Minibinder design review: PdxH

The target is bacterial pyridoxine/pyridoxamine 5'-phosphate oxidase, PdxH.

Target sequence: MNKQEMLTLMSANPAFYLATVDGDQLRVRGMLLYKADENGLIFHSGTMKEVYTQIQKNPKVECCFNDFKTGRQLRVRGQLEIVNDNALKDEIASHPSRAFLKPWKESGELSDFYETFAVFKMTDGVGVTWTMDTNFEPNVDVAL

Starting minibinder sequence: MTLEEFKDLMQRKFPNYRKEDVSDEDWAEIFEALEPLDEDSEEFRTAGKQLLIAMIFLRNDDDN

Modelled complex:
Amino acid sequence: MNKQEMLTLMSANPAFYLATVDGDQLRVRGMLLYKADENGLIFHSGTMKEVYTQIQKNPKVECCFNDFKTGRQLRVRGQLEIVNDNALKDEIASHPSRAFLKPWKESGELSDFYETFAVFKMTDGVGVTWTMDTNFEPNVDVAL
Amino acid sequence: MTLEEFKDLMQRKFPNYRKEDVSDEDWAEIFEALEPLDEDSEEFRTAGKQLLIAMIFLRNDDDN
Repeated sequence: MNKQEMLTLMSANPAFYLATVDGDQLRVRGMLLYKADENGLIFHSGTMKEVYTQIQKNPKVECCFNDFKTGRQLRVRGQLEIVNDNALKDEIASHPSRAFLKPWKESGELSDFYETFAVFKMTDGVGVTWTMDTNFEPNVDVAL
Repeated sequence: MTLEEFKDLMQRKFPNYRKEDVSDEDWAEIFEALEPLDEDSEEFRTAGKQLLIAMIFLRNDDDN
């Protein structure tokens, strides 16, 4: 798959698993992609979550996306930047796809939302695709 | 339209997701978010899919 096909796959399959490092322990959990485009991947969590502390201590991560309709898996590795941009936080929280963030933003303390809503961005992503047809072939790294 | 009519619409547009897996509180929230959008638009389909994923699979995750 080329870069554009990988971006399309992630946009169509936004639920993914994020692998992080917790000292010498690997951790993984489900996440929801906000955006994947020419400028990178954007997703979010909260500063109170274990995943936030793990990323602060070690920004190296891997995302695993599955397109079950076509039997494709995409893994994207890279480093996450914690983005402290209140305009971006507002954009995300006001997006129709993120309606579940409304109670958090409307808790009555806007500084609390801006201090606790964590946004992550990956701009150095490297993608690797797996399919059954390529199961015995070497991985091919694609810069995103 | 009513909330029950909206649930039926969403079940038809997203048949891989079960409407009984979403609470009535969450359905009201999805309805409010999607009501301004054209139900045939790409924006409706994209936002609707992501809201259902969040409410069904990710809402009770300790990291989200």

All structures and binding effects described here come from computation, not measurement.

With E29D and L51R, the binder is predicted to hold the target far less firmly than the starting design, which remains the current lead. Binder E29, in helix 2, touches target A99 and hydrogen-bonds to the F100 backbone, while binder L51, in helix 3, rests against target S97 and A99. The mutant cannot be placed reliably. Arginine may be too long for this site, but neither mutation is isolated.

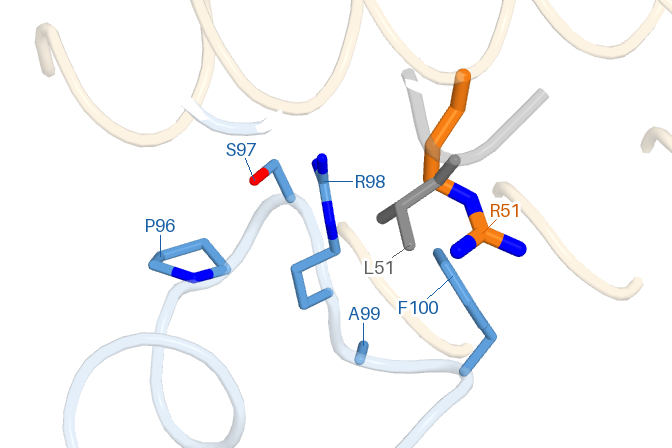
L51R beside target P96 to F100, with the old side chain gray, the new one orange and target residues blue. Throughout, dashed lines are the polar contacts of just the one model drawn; the description keeps to bonds found in a majority of the models.

With Q50Y applied, predicted binding is greatly reduced. Binder Q50, in helix 3, lies against target P14 and S97 and hydrogen-bonds to R98. No dependable complex emerges with tyrosine, whose rigid ring probably cannot reproduce that polar contact.

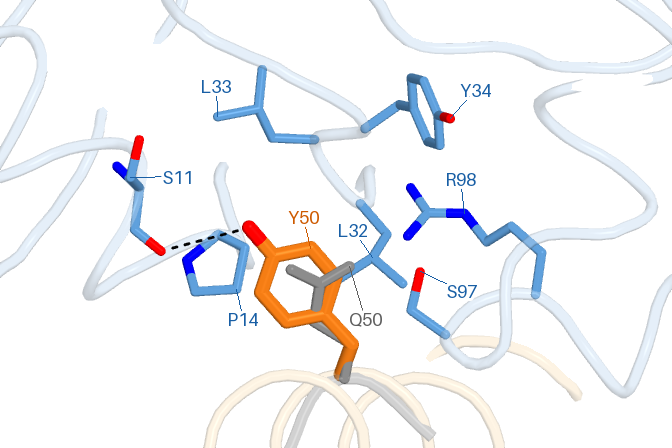
Q50Y among target P14, L32, S97 and R98.

Our model suggests that L37F with Q50T severely hinders recognition of the target. The pair alters both the loop contact from binder L37 to target P96 and the glutamine that bonds to target R98, leaving the binding geometry uncertain. Threonine may be too short to reach, though the phenylalanine could also contribute.

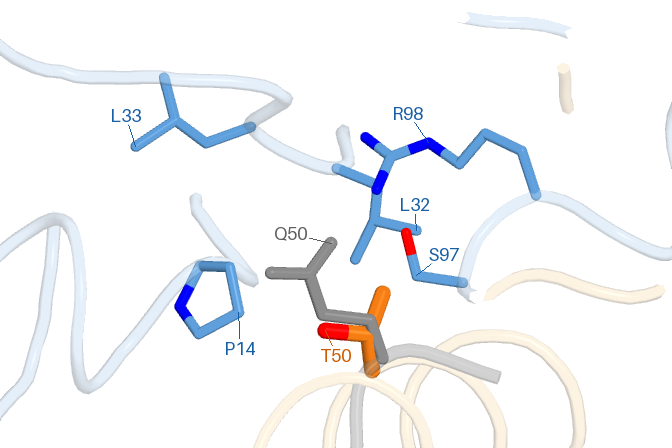
Q50T near target P14, L32, S97 and R98.

Given A33V, computed binding drops. Binder A33, in helix 2, only grazes target P96 and A99, and the valine mutant has no trustworthy placement. A branched side chain may crowd this spot or suit the helix less well.

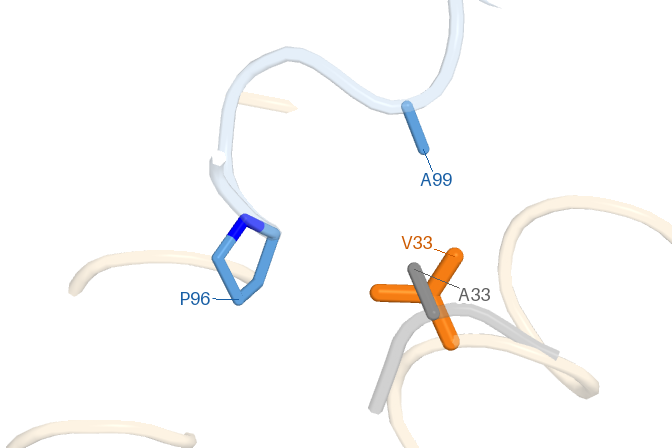
A33V facing target P96 and A99.

Relative to the current lead, the E43W mutant sharply reduces predicted binding. Binder E43, in helix 3, makes only glancing contact with target P96. That contact does not explain so large a loss, and the mutant's pose is too uncertain to interpret.

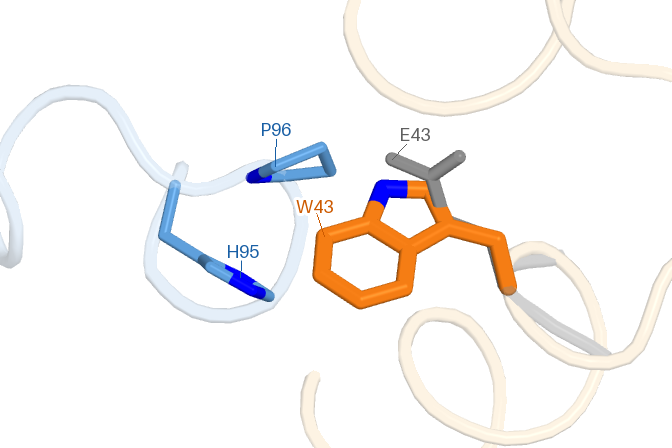
E43W overlaid on the earlier pose, near target H95 and P96.

With Q50L, the binder is expected to grip the target much less firmly. Leucine is close to glutamine in size but cannot hydrogen-bond to target R98, and no convincing bound arrangement remains. This suggests that the amide matters beyond the space it fills.

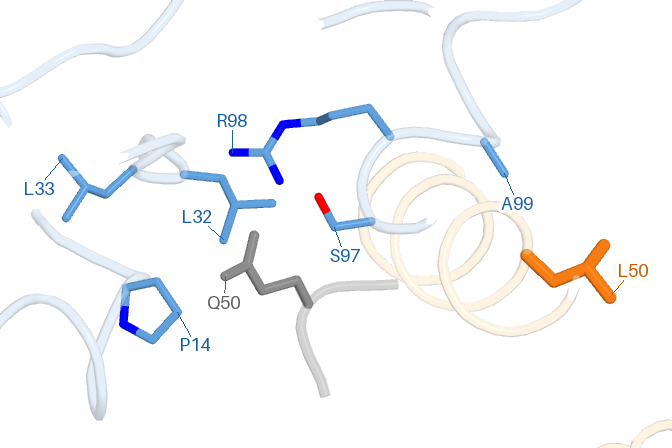
Q50L overlaid on the earlier pose, near target P14, S97 and R98.

With E29D and E32K applied, predicted binding is roughly maintained. The shorter binder D29 loses the hydrogen bond to target F100 and only brushes A99. Binder K32 replaces a salt bridge to target K102 with neighbouring positive charges. Neither original interaction appears essential, but the pair is not carried forward.

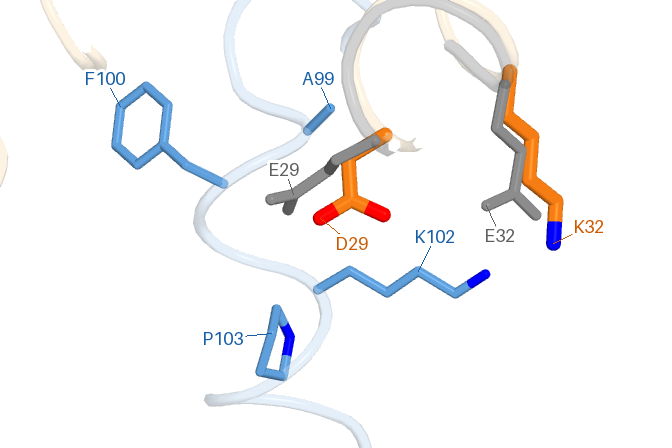
E29D and E32K beside target A99, F100, K102 and P103.

Our model suggests that L58M has little effect on recognition. Binder L58, in helix 3, sits against target G30 and L32, and methionine keeps both contacts while adding M31. Either hydrophobic side chain seems adequate, and the current lead keeps leucine.

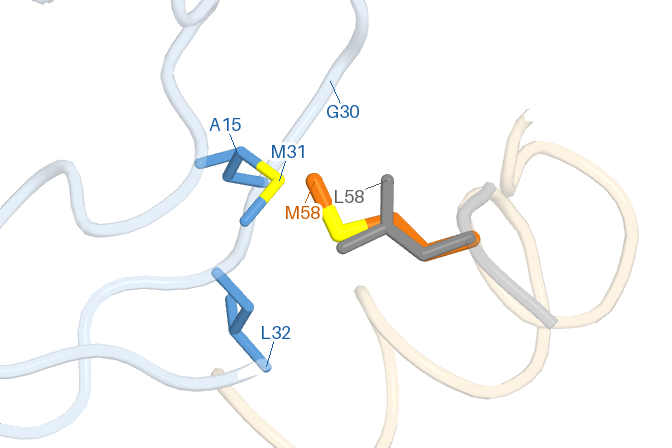
L58M beside target G30, M31 and L32.

Given Q50L and N64Q, modelled binding falls steeply. The binder's terminal N64 scarcely reaches target K49, whereas binder Q50 supplies the hydrogen bond to target R98. The mutant cannot be positioned with confidence, and since Q50L alone behaves similarly, it is probably enough to explain the loss.

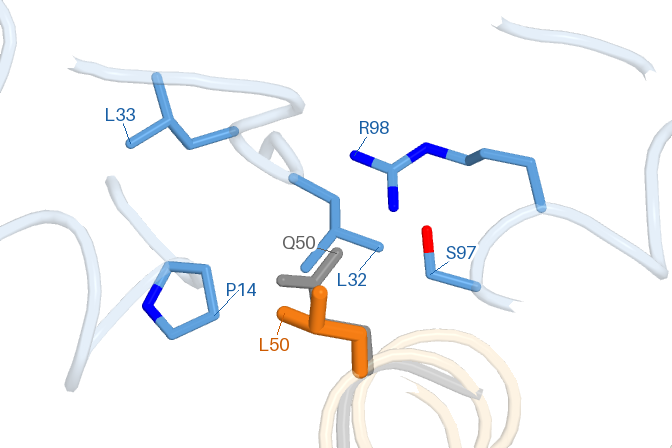
Q50L superimposed on the earlier pose, among target P14, L32, S97 and R98.

The mutant combining Q50L and D63Y greatly weakens predicted binding. Besides the glutamine, it removes the salt bridge from binder D63, in the tail, to target R29, and it yields no reliable complex. Any effect of D63Y is masked by Q50L.

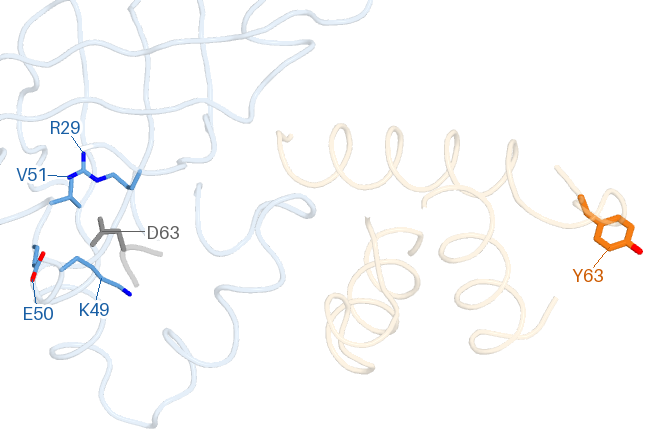
D63Y overlaid on the earlier pose, near target R29, K49, E50 and V51.

With N64D, the binder is predicted to hold the target about as firmly as before. Where asparagine skims target K49, aspartate lies against the similarly charged target E50. Binder D63 loses its salt bridge to target R29, while binder L51 gains contact with target F100. These shifts may offset each other, and the mutation is not kept.

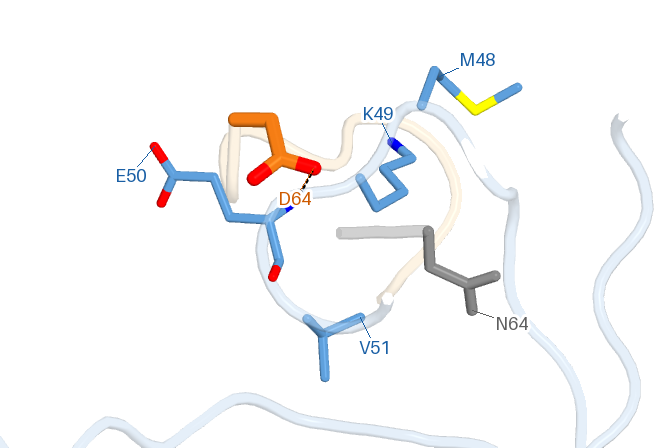
N64D near target K49, E50 and V51, with the old binder overlaid on the new pose.

With L51N applied, predicted binding is greatly enhanced. Asparagine keeps leucine's contacts with target S97 and A99 and adds hydrogen bonds to the backbone of P96, A99 and F100. Its amide can both donate and accept, which probably suits these backbone groups better than a hydrocarbon does. The gain comes despite lost contacts from binder E29, K49 and I53 to target A99, A12 and L32, respectively. This mutant becomes the current lead.

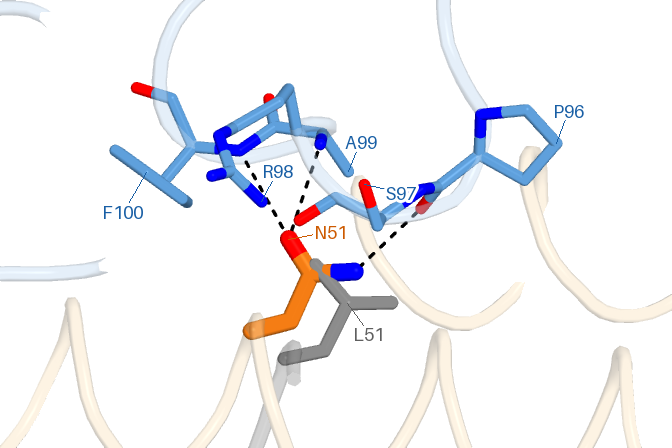
L51N beside target P96 to F100.

Our model suggests that L58Q strongly hinders recognition. In the current lead, binder L58 covers target G30 and M31, and with glutamine the placement becomes uncertain. As methionine is tolerated in the starting design, this strand surface appears to prefer a nonpolar partner.

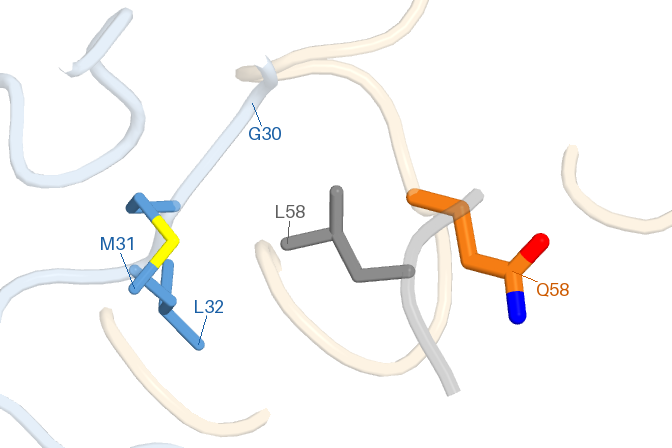
L58Q overlaid on the earlier pose, beside target G30, M31 and L32.

Given N51V, computed binding drops sharply. Valine still touches target S97 but makes none of asparagine's hydrogen bonds to the backbone. New contacts from binder A33 to target A99 and binder N64 to target E50 do not compensate, supporting the idea that this site rewards hydrogen bonding.

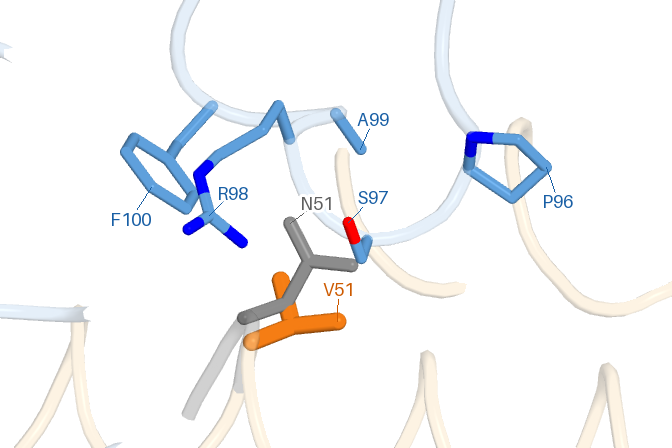
N51V beside target P96 to F100.

Against the current lead, the mutant with I30L and A54L markedly lowers predicted binding. Binder residue 30 only grazes target A99 either way. Binder L54 extends alanine's contact with target F100 to L32 and R98, and binder R59 also reaches F100. However, binder N51 trades its backbone partner F100 for target S97, and binder I53 loses target A15. Added bulk may displace these neighbours, though the two mutations are not separated.

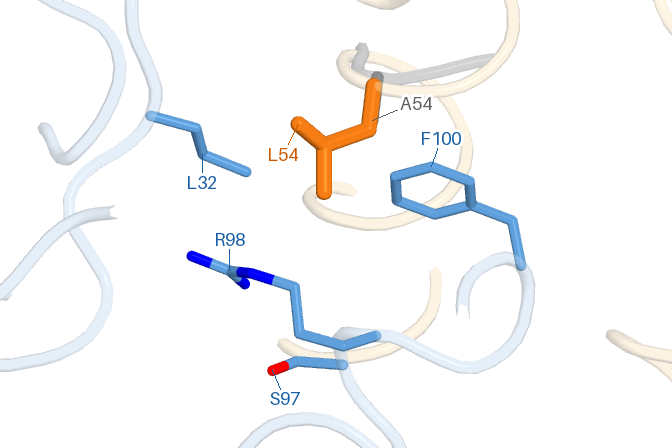
A54L among target L32, S97, R98 and F100.

With N51E, the modelled binder holds the target less firmly. Glutamate still hydrogen-bonds to the backbone of target A99 and F100, but bonds to R98 in place of P96. The loss is smaller than with valine, plausibly because a carboxylate can accept hydrogen bonds, although it cannot donate as asparagine does.

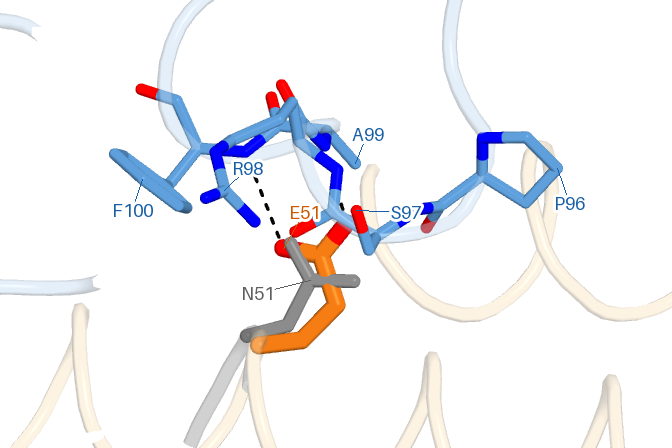
N51E beside target P96 to F100.

With A54L and N64D applied, binding is expected to stay about level. Binder L54 again reaches target L32, R98 and F100, while binder N51 loses its bond to F100 and binder I53 loses target A15. Binder residue 64, previously without a steady partner, gains a salt bridge to target R29 and a backbone hydrogen bond with the like-charged target E50. Gains at the tail may balance a cost in helix 3. Neither mutation is kept.

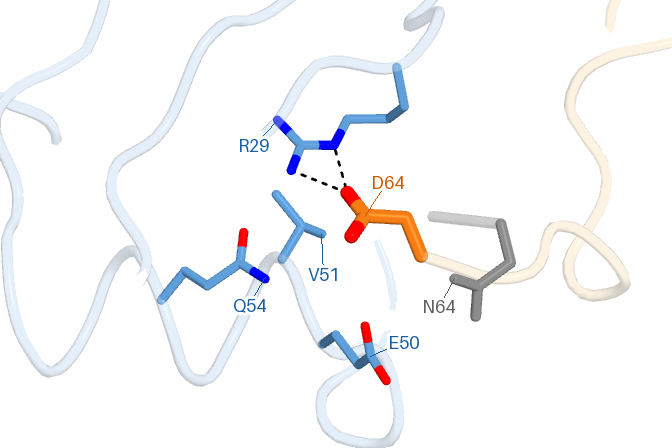
N64D near target R29, E50, V51 and Q54.

Our model suggests that E29I with N64W greatly enhances recognition. Binder residue 29 exchanges the salt bridge it makes with target K102 in the current lead for nonpolar contacts with A99 and P103. Binder W64 settles against target M31, F100 and W104, and its backbone hydrogen-bonds to target K49. Binder K49 and I53 regain target A12 and L32, while binder N51 loses its contact with target S97. Covering more hydrophobic surface probably explains the gain, but neither mutation can be credited alone. Both are kept.

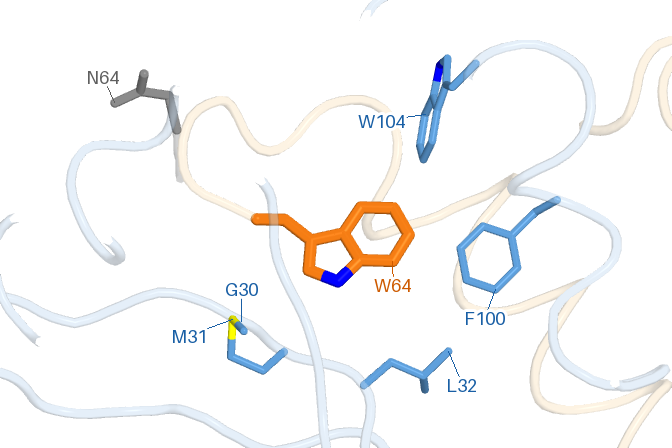
N64W near target M31, F100 and W104, with the old binder overlaid on the new pose.

The best design overall carries E29I, L51N and N64W. It is predicted to bind far better than the starting design, with a confidently modelled interface.

Final sequence: MTLEEFKDLMQRKFPNYRKEDVSDEDWAIIFEALEPLDEDSEEFRTAGKQNLIAMIFLRNDDDW

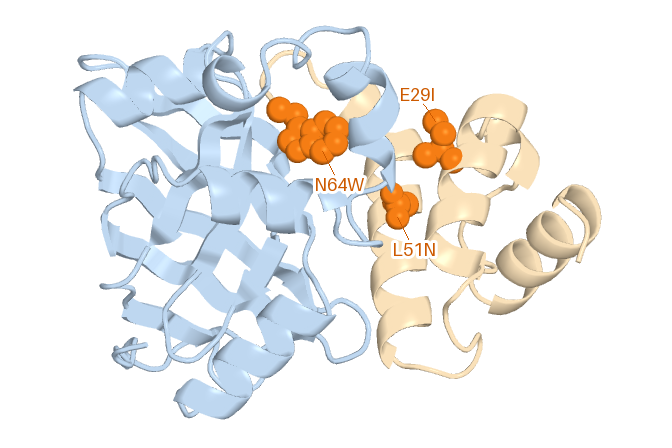
The final complex, with the target pale blue, the binder pale orange and side chains that differ from the start as orange spheres.

The predictions favor a binder that presents a pair of amides from helix 3 to the target's P96 to F100 segment. Binder Q50 hydrogen-bonds to target R98, and every mutant replacing it fares far worse. Binder N51 engages the target backbone and outperforms leucine, valine and glutamate.

Around that polar centre, they favor nonpolar side chains: leucine or methionine at binder position 58 against the target's G30 to L32 strand, and, as a pair, binder I29 against target A99 and P103 with binder W64 against target M31, F100 and W104. The salt bridge from binder E32 to target K102 appears dispensable.

On the binder, the predictions argue against valine at 33, tryptophan at 43 and glutamine at 58. Leucine at 54 brings no net gain in either pairing despite touching more of the target, so the safer choice is to keep A54 small and preserve the hydrogen bonds of Q50 and N51.